The target is a nucleotidyltransferase family protein from Cetobacterium.

Target sequence: MLKKDLYSHRSEILEICENEGIKKLMLFGSTAREESSSISDIDFLVEFKTNKSLFKIIALKHKLEDLLQNNVDLLTPDSLSPYFKNDVLKEAEIFYEA

Starting antibody Fv, with its heavy chain (HC) and light chain (LC) each numbered sequentially: VH: EVQLQESGPSLVKPSQTLSLTCSVTGDTSTFIGWSWIRKFPGNKLEYMGYITYSGSTSYHPSLKSRISITRDTSKNQHYLQLSSVTTEDTATYYCANIDGNYWGEGTLVTVSA VL: DIVLTQSPATLSVTPGDSVSLSCRASQSVDDLLHWYQQKSHESPRLLIKYASRLESGIPSRFSGSGSGTDFTLSINSVETEDFGMYFCQQLDDDPSTFGGGTKLEIK

This is the structural model for those sequences.
Amino acid sequence: MLKKDLYSHRSEILEICENEGIKKLMLFGSTAREESSSISDIDFLVEFKTNKSLFKIIALKHKLEDLLQNNVDLLTPDSLSPYFKNDVLKEAEIFYEA
Amino acid sequence: EVQLQESGPSLVKPSQTLSLTCSVTGDTSTFIGWSWIRKFPGNKLEYMGYITYSGSTSYHPSLKSRISITRDTSKNQHYLQLSSVTTEDTATYYCANIDGNYWGEGTLVTVSA
Amino acid sequence: DIVLTQSPATLSVTPGDSVSLSCRASQSVDDLLHWYQQKSHESPRLLIKYASRLESGIPSRFSGSGSGTDFTLSINSVETEDFGMYFCQQLDDDPSTFGGGTKLEIK
């Protein structure tokens, strides 16, 4: 998905974030770097206000995919490889913060 | 085309360890991980726990001292071990993917003296 | 543990009838609720995920609705193949739990 197309859905994504108890949602990867195509996956880091089950993370992924009509990869900071964590956190940009 | 199949003993004595294998065939590239579910006599379902591709596990609190879920990604298999079984562990045991849209056929395990 | 209460326990219908099955949670599970069908000697079959999303390959006569604590599985024009047990499952809080089931049987 192109970054401009992603941002055209910003208000809807922010509403999902509020309803799902998200503390912070960050964009990273090729979409954040503006190197994506229209079919590229969208990469987000998510932090919840409280600990969430795996099933809640899966549900949020599906809600975003339905809205955006595109594959969405959701990661938590704890799920990042330590070898890539610093690089991802440096490039990540805040999309939503409660 | 994805198929899951449980295998293991159908009869286990009290105090022994129940060991089951789930063998998986087909394209599982979109799967997050695998779970074990059991159905007691009287149609009560219990979610026993799961293991993710990364090896993270979650177990039902009532089973946490007795349960182990492990996997061998090279064999496309995942395993259930339930120690110190009693007759109350008699059930049909199912393996499934975490999303719940693929299930094995189930295997009845009877725990009897 | 979140308790899921399914009602009715048994529902007797004639093929062609439309029916609704209820699942009520002891606390909000948002939309993190699945519906399964299980026929005798078969594995559970996922019908509806996340309260209202129809699973691929499931006939459109099945639909789900609700959020929070009250959920409904609807079958529009029951077919003979639909008779069996129906279970709800919540995925909001660990441990995940199932309802006690509703038996759909021929009248």

Every structure and binding outcome here is a prediction from a modelled interface, not a measurement.

## Variant 1: LC 53

Problem: What happens to predicted affinity when LC R53K is introduced into the starting design?

Solution: It rises. In CDR-L2, the arginine lies against target H62 and forms a salt bridge with target D66. Lysine keeps only the bridge, and elsewhere LC D31 loses its pairing with target K63. A positive charge facing D66 seems sufficient, but these contacts do not explain the gain. This variant becomes the baseline.

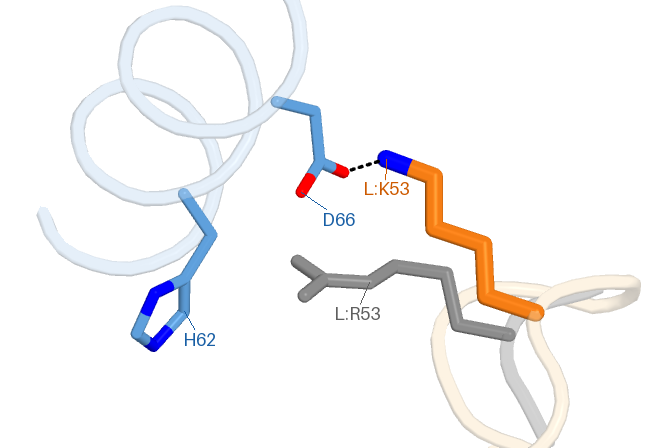
LC R53K beside target H62 and D66, with the old side chain gray, the new one orange and target residues blue. Dashes in these pictures mark polar contacts in a single prediction; the text counts only contacts that most of the models share.

## Variant 2: LC 91

Problem: If we introduce LC L91I, does predicted binding go down?

Solution: Yes, it drops. Leucine and isoleucine at this CDR-L3 position both rest against target F55. They are equally large, but isoleucine branches closer to the backbone and may fit the ring less comfortably. The baseline keeps L91.

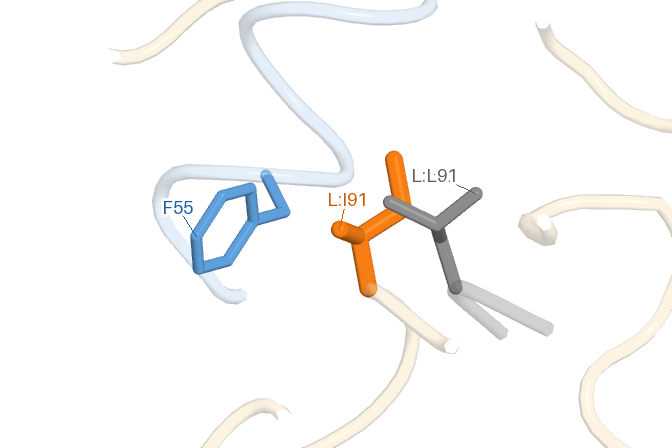
LC L91I with target F55.

## Variant 3: LC 91

Problem: Does LC L91G sacrifice predicted binding strength?

Solution: Yes, it does. Without a side chain, the position only grazes target S53, F55 and K56. LC D30 gains a salt bridge to target K56, LC L32 meets target A59, and LC D92 makes a backbone hydrogen bond to target S53, yet these apparently cannot replace leucine's cover of F55. L91 stays.

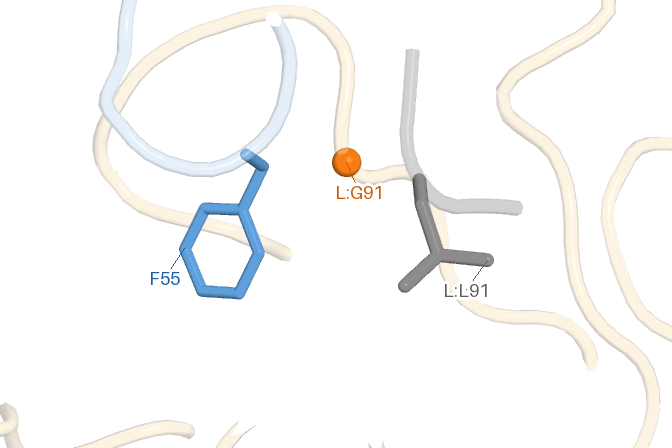
LC L91G with target F55.

## Variant 4: HC 30 and LC 92

Problem: Should the variant with HC T30R and LC D92Y bind worse than the baseline?

Solution: No, it is predicted to bind better. In CDR-H1, arginine reaches target N71, where threonine had no steady contact. In CDR-L3, tyrosine trades aspartate's salt bridge with target K56 for packing against that lysine and a backbone hydrogen bond to target S53. LC D93 takes over the bridge, and LC L32 meets target A59.

The longer side chains plausibly widen the interface, though neither can be credited alone. Both enter the baseline.

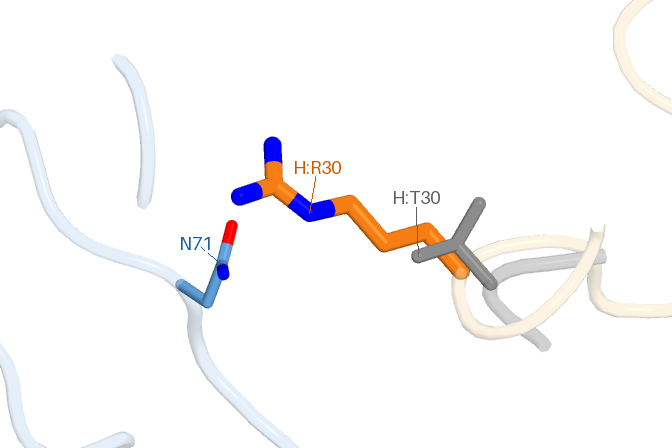
HC T30R with target N71.

## Variant 5: HC 50, LC 50 and LC 92

Problem: Would you expect HC Y50A, LC Y50N and LC Y92N to destabilise the complex?

Solution: Yes, it is predicted to be greatly destabilised. In the baseline, HC Y50 covers target L54 and F55, LC Y50 covers target A59 and H62, and LC Y92 leans on target K56. The variant cannot be placed reliably, so its contacts are unknown. Removing so much aromatic surface is the likely cause, and the tyrosines stay.

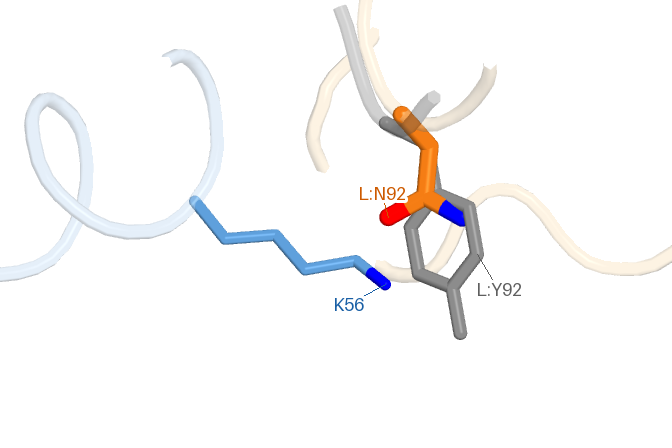
LC Y92N near target K56, with the variant laid onto the earlier design's pose.

## Variant 6: HC 53, HC 54 and LC 93

Problem: Is predicted binding better after HC Y53K, HC S54D and LC D93T, or not?

Solution: Better, yes. In CDR-H2, position 53 has no steady contact before or after, while the new D54 just brushes target S79. LC T93 gives up aspartate's salt bridge with target K56 and lightly touches target F55, and neighbouring LC D94 now settles against that ring. Closer enclosure of F55 may help, but the individual contributions are unresolved. All three replacements join the baseline.

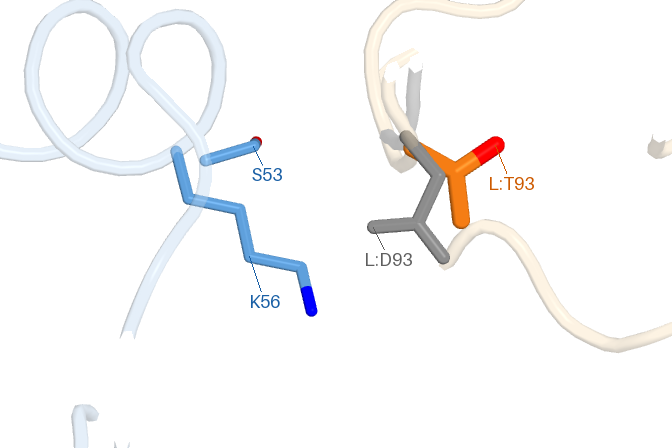
LC D93T with target S53 and K56.

## Variant 7: HC 32, HC 54 and LC 94

Problem: How does predicted affinity respond to HC I32M, HC D54Y and LC D94Y?

Solution: It falls. HC M32 meets target I58 and K61 just as isoleucine does, HC Y54 extends a faint touch on target S79 into packing against L75 and S79, and LC Y94 stays against target F55. HC I98 gains target L54, while LC L32 loses target A59. The contacts offer no clear culprit, and added bulk is no guarantee of a better fit. The baseline stands.

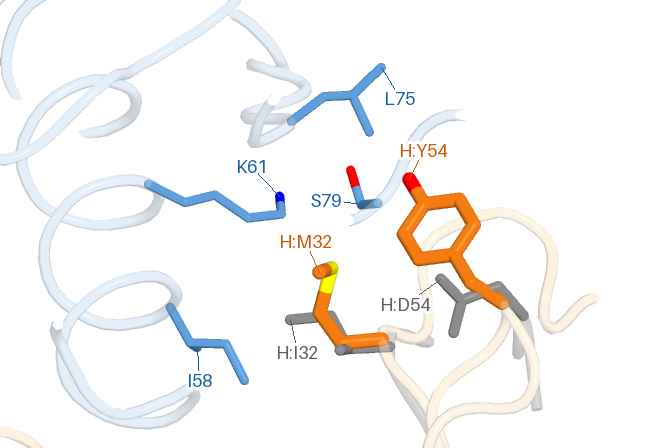
HC I32M and HC D54Y with target I58, K61, L75 and S79.

## Variant 8: HC 33 and HC 52

Problem: If we make HC G33L and HC T52S, does modelled binding weaken?

Solution: Yes, it weakens. In CDR-H1, leucine reaches target L54 and I58, where glycine had no steady contact. In CDR-H2, serine loses threonine's light touch on L54. HC R30 gains a hydrogen bond to target N71, but framework HC Y47 leaves target F55. Leucine might crowd its neighbours, although this pair cannot separate that from the serine's effect. Neither is kept.

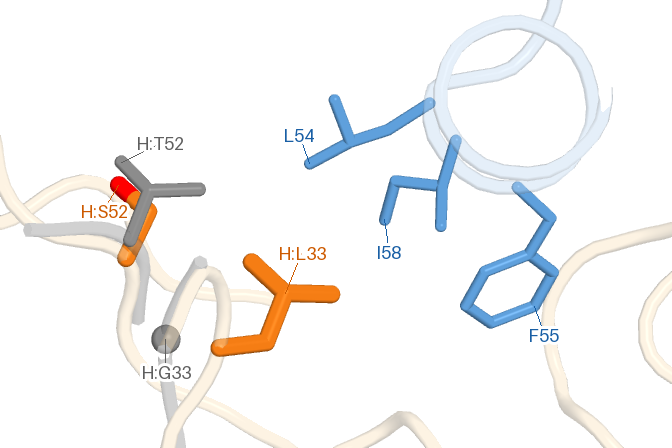
HC G33L and HC T52S with target L54, F55 and I58.

## Variant 9: HC 54, LC 93 and LC 94

Problem: Do HC D54S, LC T93W and LC D94T cost any predicted strength?

Solution: Yes, a great deal. HC 54 no longer brushes target S79, and neither LC W93 nor LC T94 keeps its predecessor's contact with target F55. LC S96 also leaves F55 and HC I32 leaves target K61, although HC I98 gains target L54. CDR-L3 appears to loosen its hold on the phenylalanine, which could account for the loss. The baseline is unchanged.

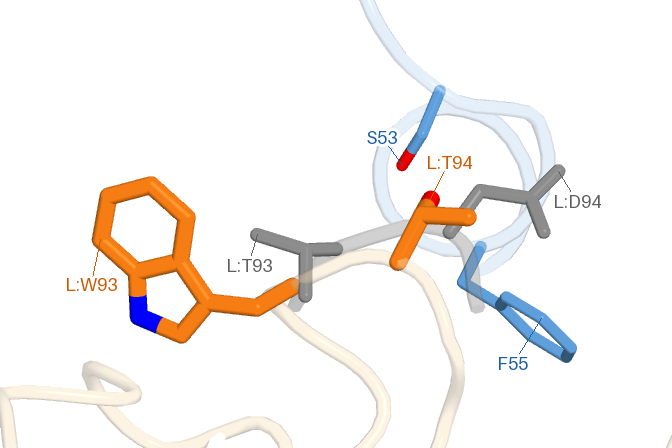
LC D94T and LC T93W with target S53 and F55.

## Variant 10: HC 30, HC 50 and LC 96

Problem: Should we expect HC R30Y, HC Y50N and LC S96I to bind worse than the baseline?

Solution: Yes, the prediction is worse. In the baseline, HC R30 forms a salt bridge with target D41 and touches target N71; tyrosine does neither. HC N50, small and polar, only skims target L54 and F55, which the aromatic ring covered. LC I96 contacts F55 as serine does.

HC T52 moves closer to L54, but LC L32 loses target A59 and LC D94 loses F55. The missing charge and the missing ring are both plausible causes. We keep the baseline.

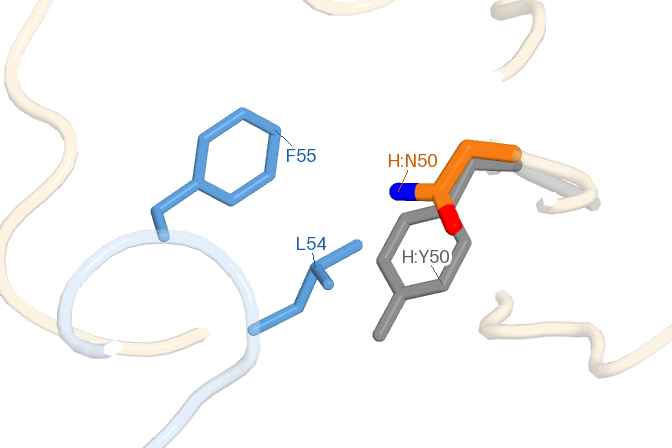
HC Y50N with target L54 and F55.

## Variant 11: LC 30

Problem: Would you expect LC D30E to make the complex less stable?

Solution: No, predicted stability stays about the same. This CDR-L1 aspartate has no steady contact in the baseline. The longer glutamate forms a salt bridge with target K56 but also approaches the negatively charged target E20, so attraction and repulsion may offset each other. The baseline retains D30.

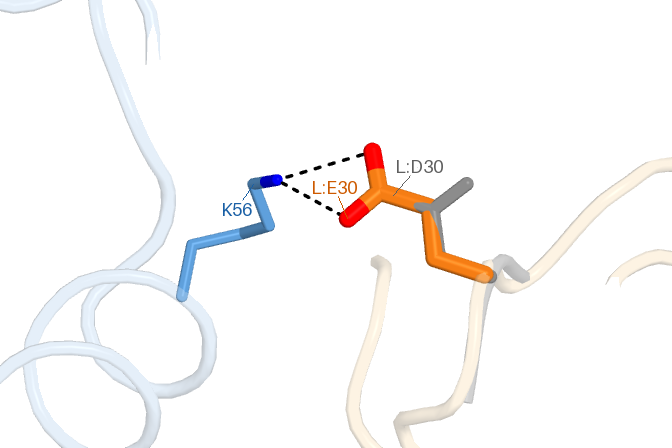
LC D30E with target K56.

## Variant 12: HC 50, HC 99 and LC 50

Problem: Do HC Y50V, HC D99N and LC Y50S improve predicted binding, or not?

Solution: They do not; it is far worse. The replacements remove the rings facing target L54, F55, A59 and H62, and neutralise the CDR-H3 aspartate that hydrogen-bonds to H62. No trustworthy bound arrangement emerges. As in variant 5, both Y50 residues are gone, which suggests that the pair matters without isolating either. None is carried forward.

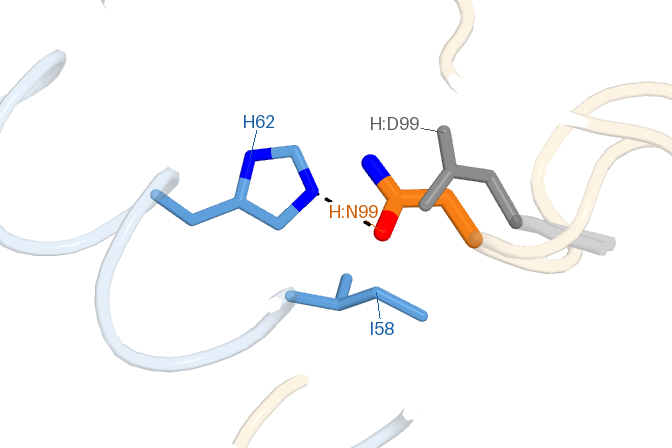
HC D99N with target I58 and H62.

## Variant 13: HC 32, LC 50 and LC 92

Problem: What becomes of predicted affinity with HC I32T, LC Y50F and LC Y92V?

Solution: It falls sharply. HC T32 contacts target L54 and I58 instead of I58 and K61. LC F50 still covers target A59 and H62, while LC V92 keeps the backbone hydrogen bond to target S53 but no longer lies against target K56.

HC R30 gains a salt bridge with target D73 while nearing the like-charged target K61, and LC D94 leaves target F55. Reduced nonpolar surface at HC 32 and LC 92 may be responsible, though the lost LC 50 hydroxyl could also matter. The baseline holds.

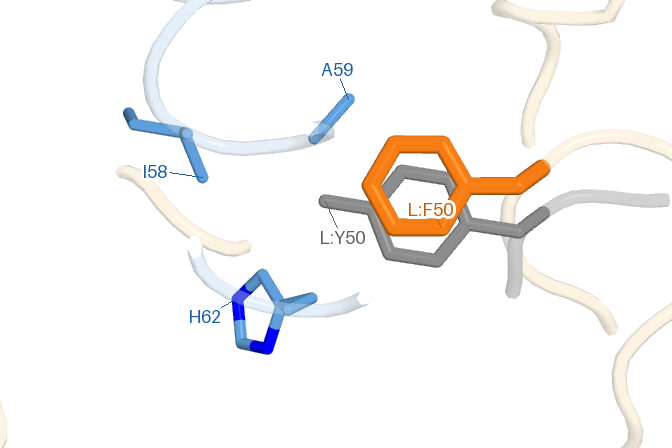
LC Y50F with target I58, A59 and H62.

## Variant 14: HC 52

Problem: If we introduce HC T52S alone, does predicted binding decline?

Solution: Yes, it declines. Both residues make only glancing contact with target L54, and HC I32 even gains contact with that leucine, so the contacts say little about the loss. Threonine's methyl group may help shape CDR-H2. This also means variant 8's drop cannot simply be blamed on HC G33L. T52 stays.

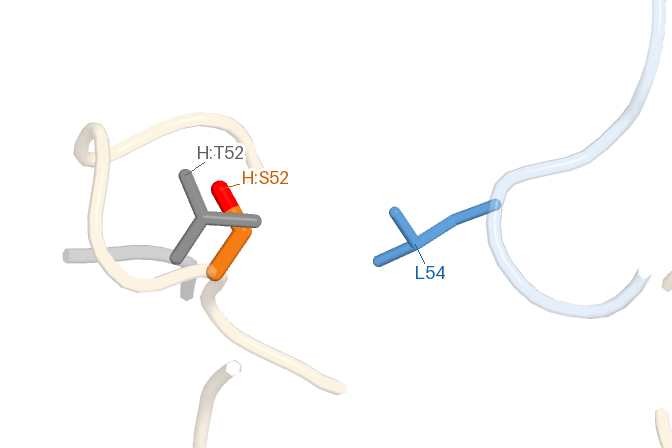
HC T52S with target L54.

## Variant 15: HC 30 and LC 32

Problem: Is predicted strength sacrificed by HC R30N and LC L32E?

Solution: Yes, it is. HC N30 loses arginine's salt bridge with target D41 and scarcely reaches target N71. In CDR-L1, E32 keeps leucine's contacts with target K56 and A59 and adds a salt bridge to K56, as does LC D30. These bridges may not repay the loss of arginine or the cost of shielding a carboxylate from water. Neither replacement is adopted.

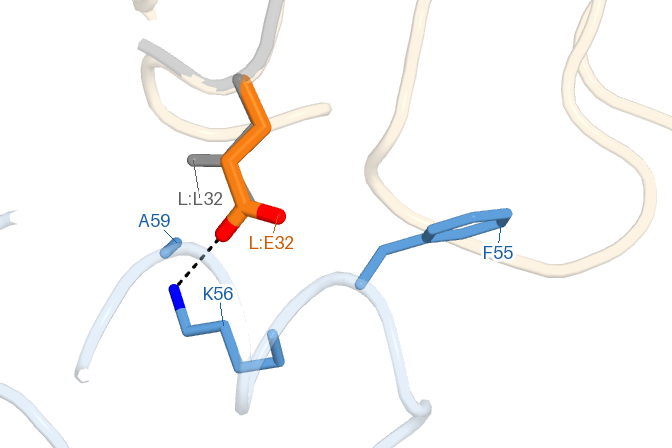
LC L32E with target F55, K56 and A59.

## Variant 16: HC 34 and LC 30

Problem: Should the variant with HC W34F and LC D30E bind less well than the baseline?

Solution: No, it is predicted to bind about equally well. Neither aromatic residue at HC 34 in CDR-H1 steadily contacts the target. LC E30 again adds a salt bridge with target K56, now without the close approach to target E20. Repulsion therefore seems an incomplete explanation for variant 11, and the bridge may simply be worth little. The baseline remains.

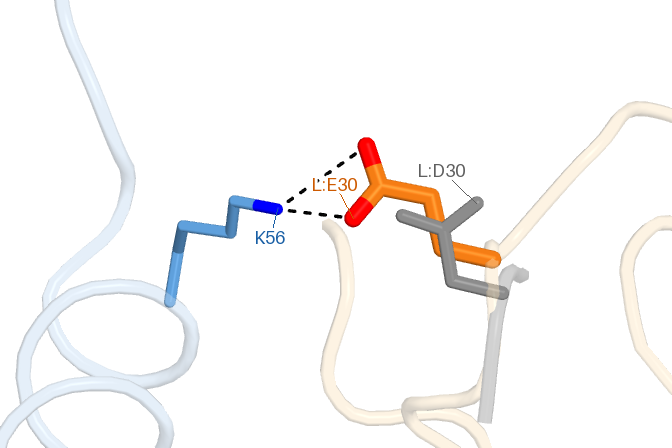
LC D30E with target K56.

## What the target wants

The best design is variant 6, which carries HC T30R, Y53K and S54D with LC R53K, D92Y and D93T. It is predicted to bind far better than the start, with moderate confidence in its modelled interface.

Final sequences: VH: EVQLQESGPSLVKPSQTLSLTCSVTGDTSRFIGWSWIRKFPGNKLEYMGYITKDGSTSYHPSLKSRISITRDTSKNQHYLQLSSVTTEDTATYYCANIDGNYWGEGTLVTVSA VL: DIVLTQSPATLSVTPGDSVSLSCRASQSVDDLLHWYQQKSHESPRLLIKYASKLESGIPSRFSGSGSGTDFTLSINSVETEDFGMYFCQQLYTDPSTFGGGTKLEIK

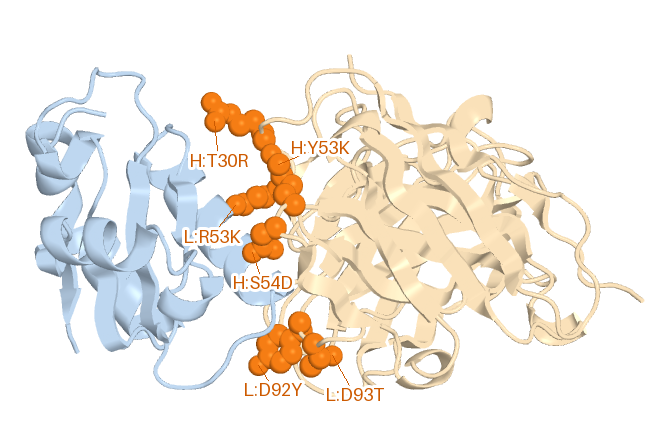
The final complex, with the target pale blue, the binder pale orange and side chains that differ from the start as orange spheres.

The predictions favor close, largely nonpolar cover of the target's helical surface from L54 to H62. Target F55 is the centre, surrounded by HC Y47, Y50 and I98 and LC L91, D94 and S96. Leucine at LC 91 and threonine at HC 52 are each preferred to the alternatives tried. Evidence from combined replacements also favors aromatic rings at HC 50, LC 50 and LC 92, isoleucine at HC 32 against target I58 and K61, and leucine at LC 32 against target K56 and A59.

Around this core, the favored design places arginine at HC 30 toward target D41 and N71, lysine at LC 53 toward target D66, and aspartate at HC 99 toward target H62. The predictions argue against shrinking both Y50 residues, loosening CDR-L3 around target F55, or counting on extra bulk or extra salt bridges to target K56 to strengthen binding.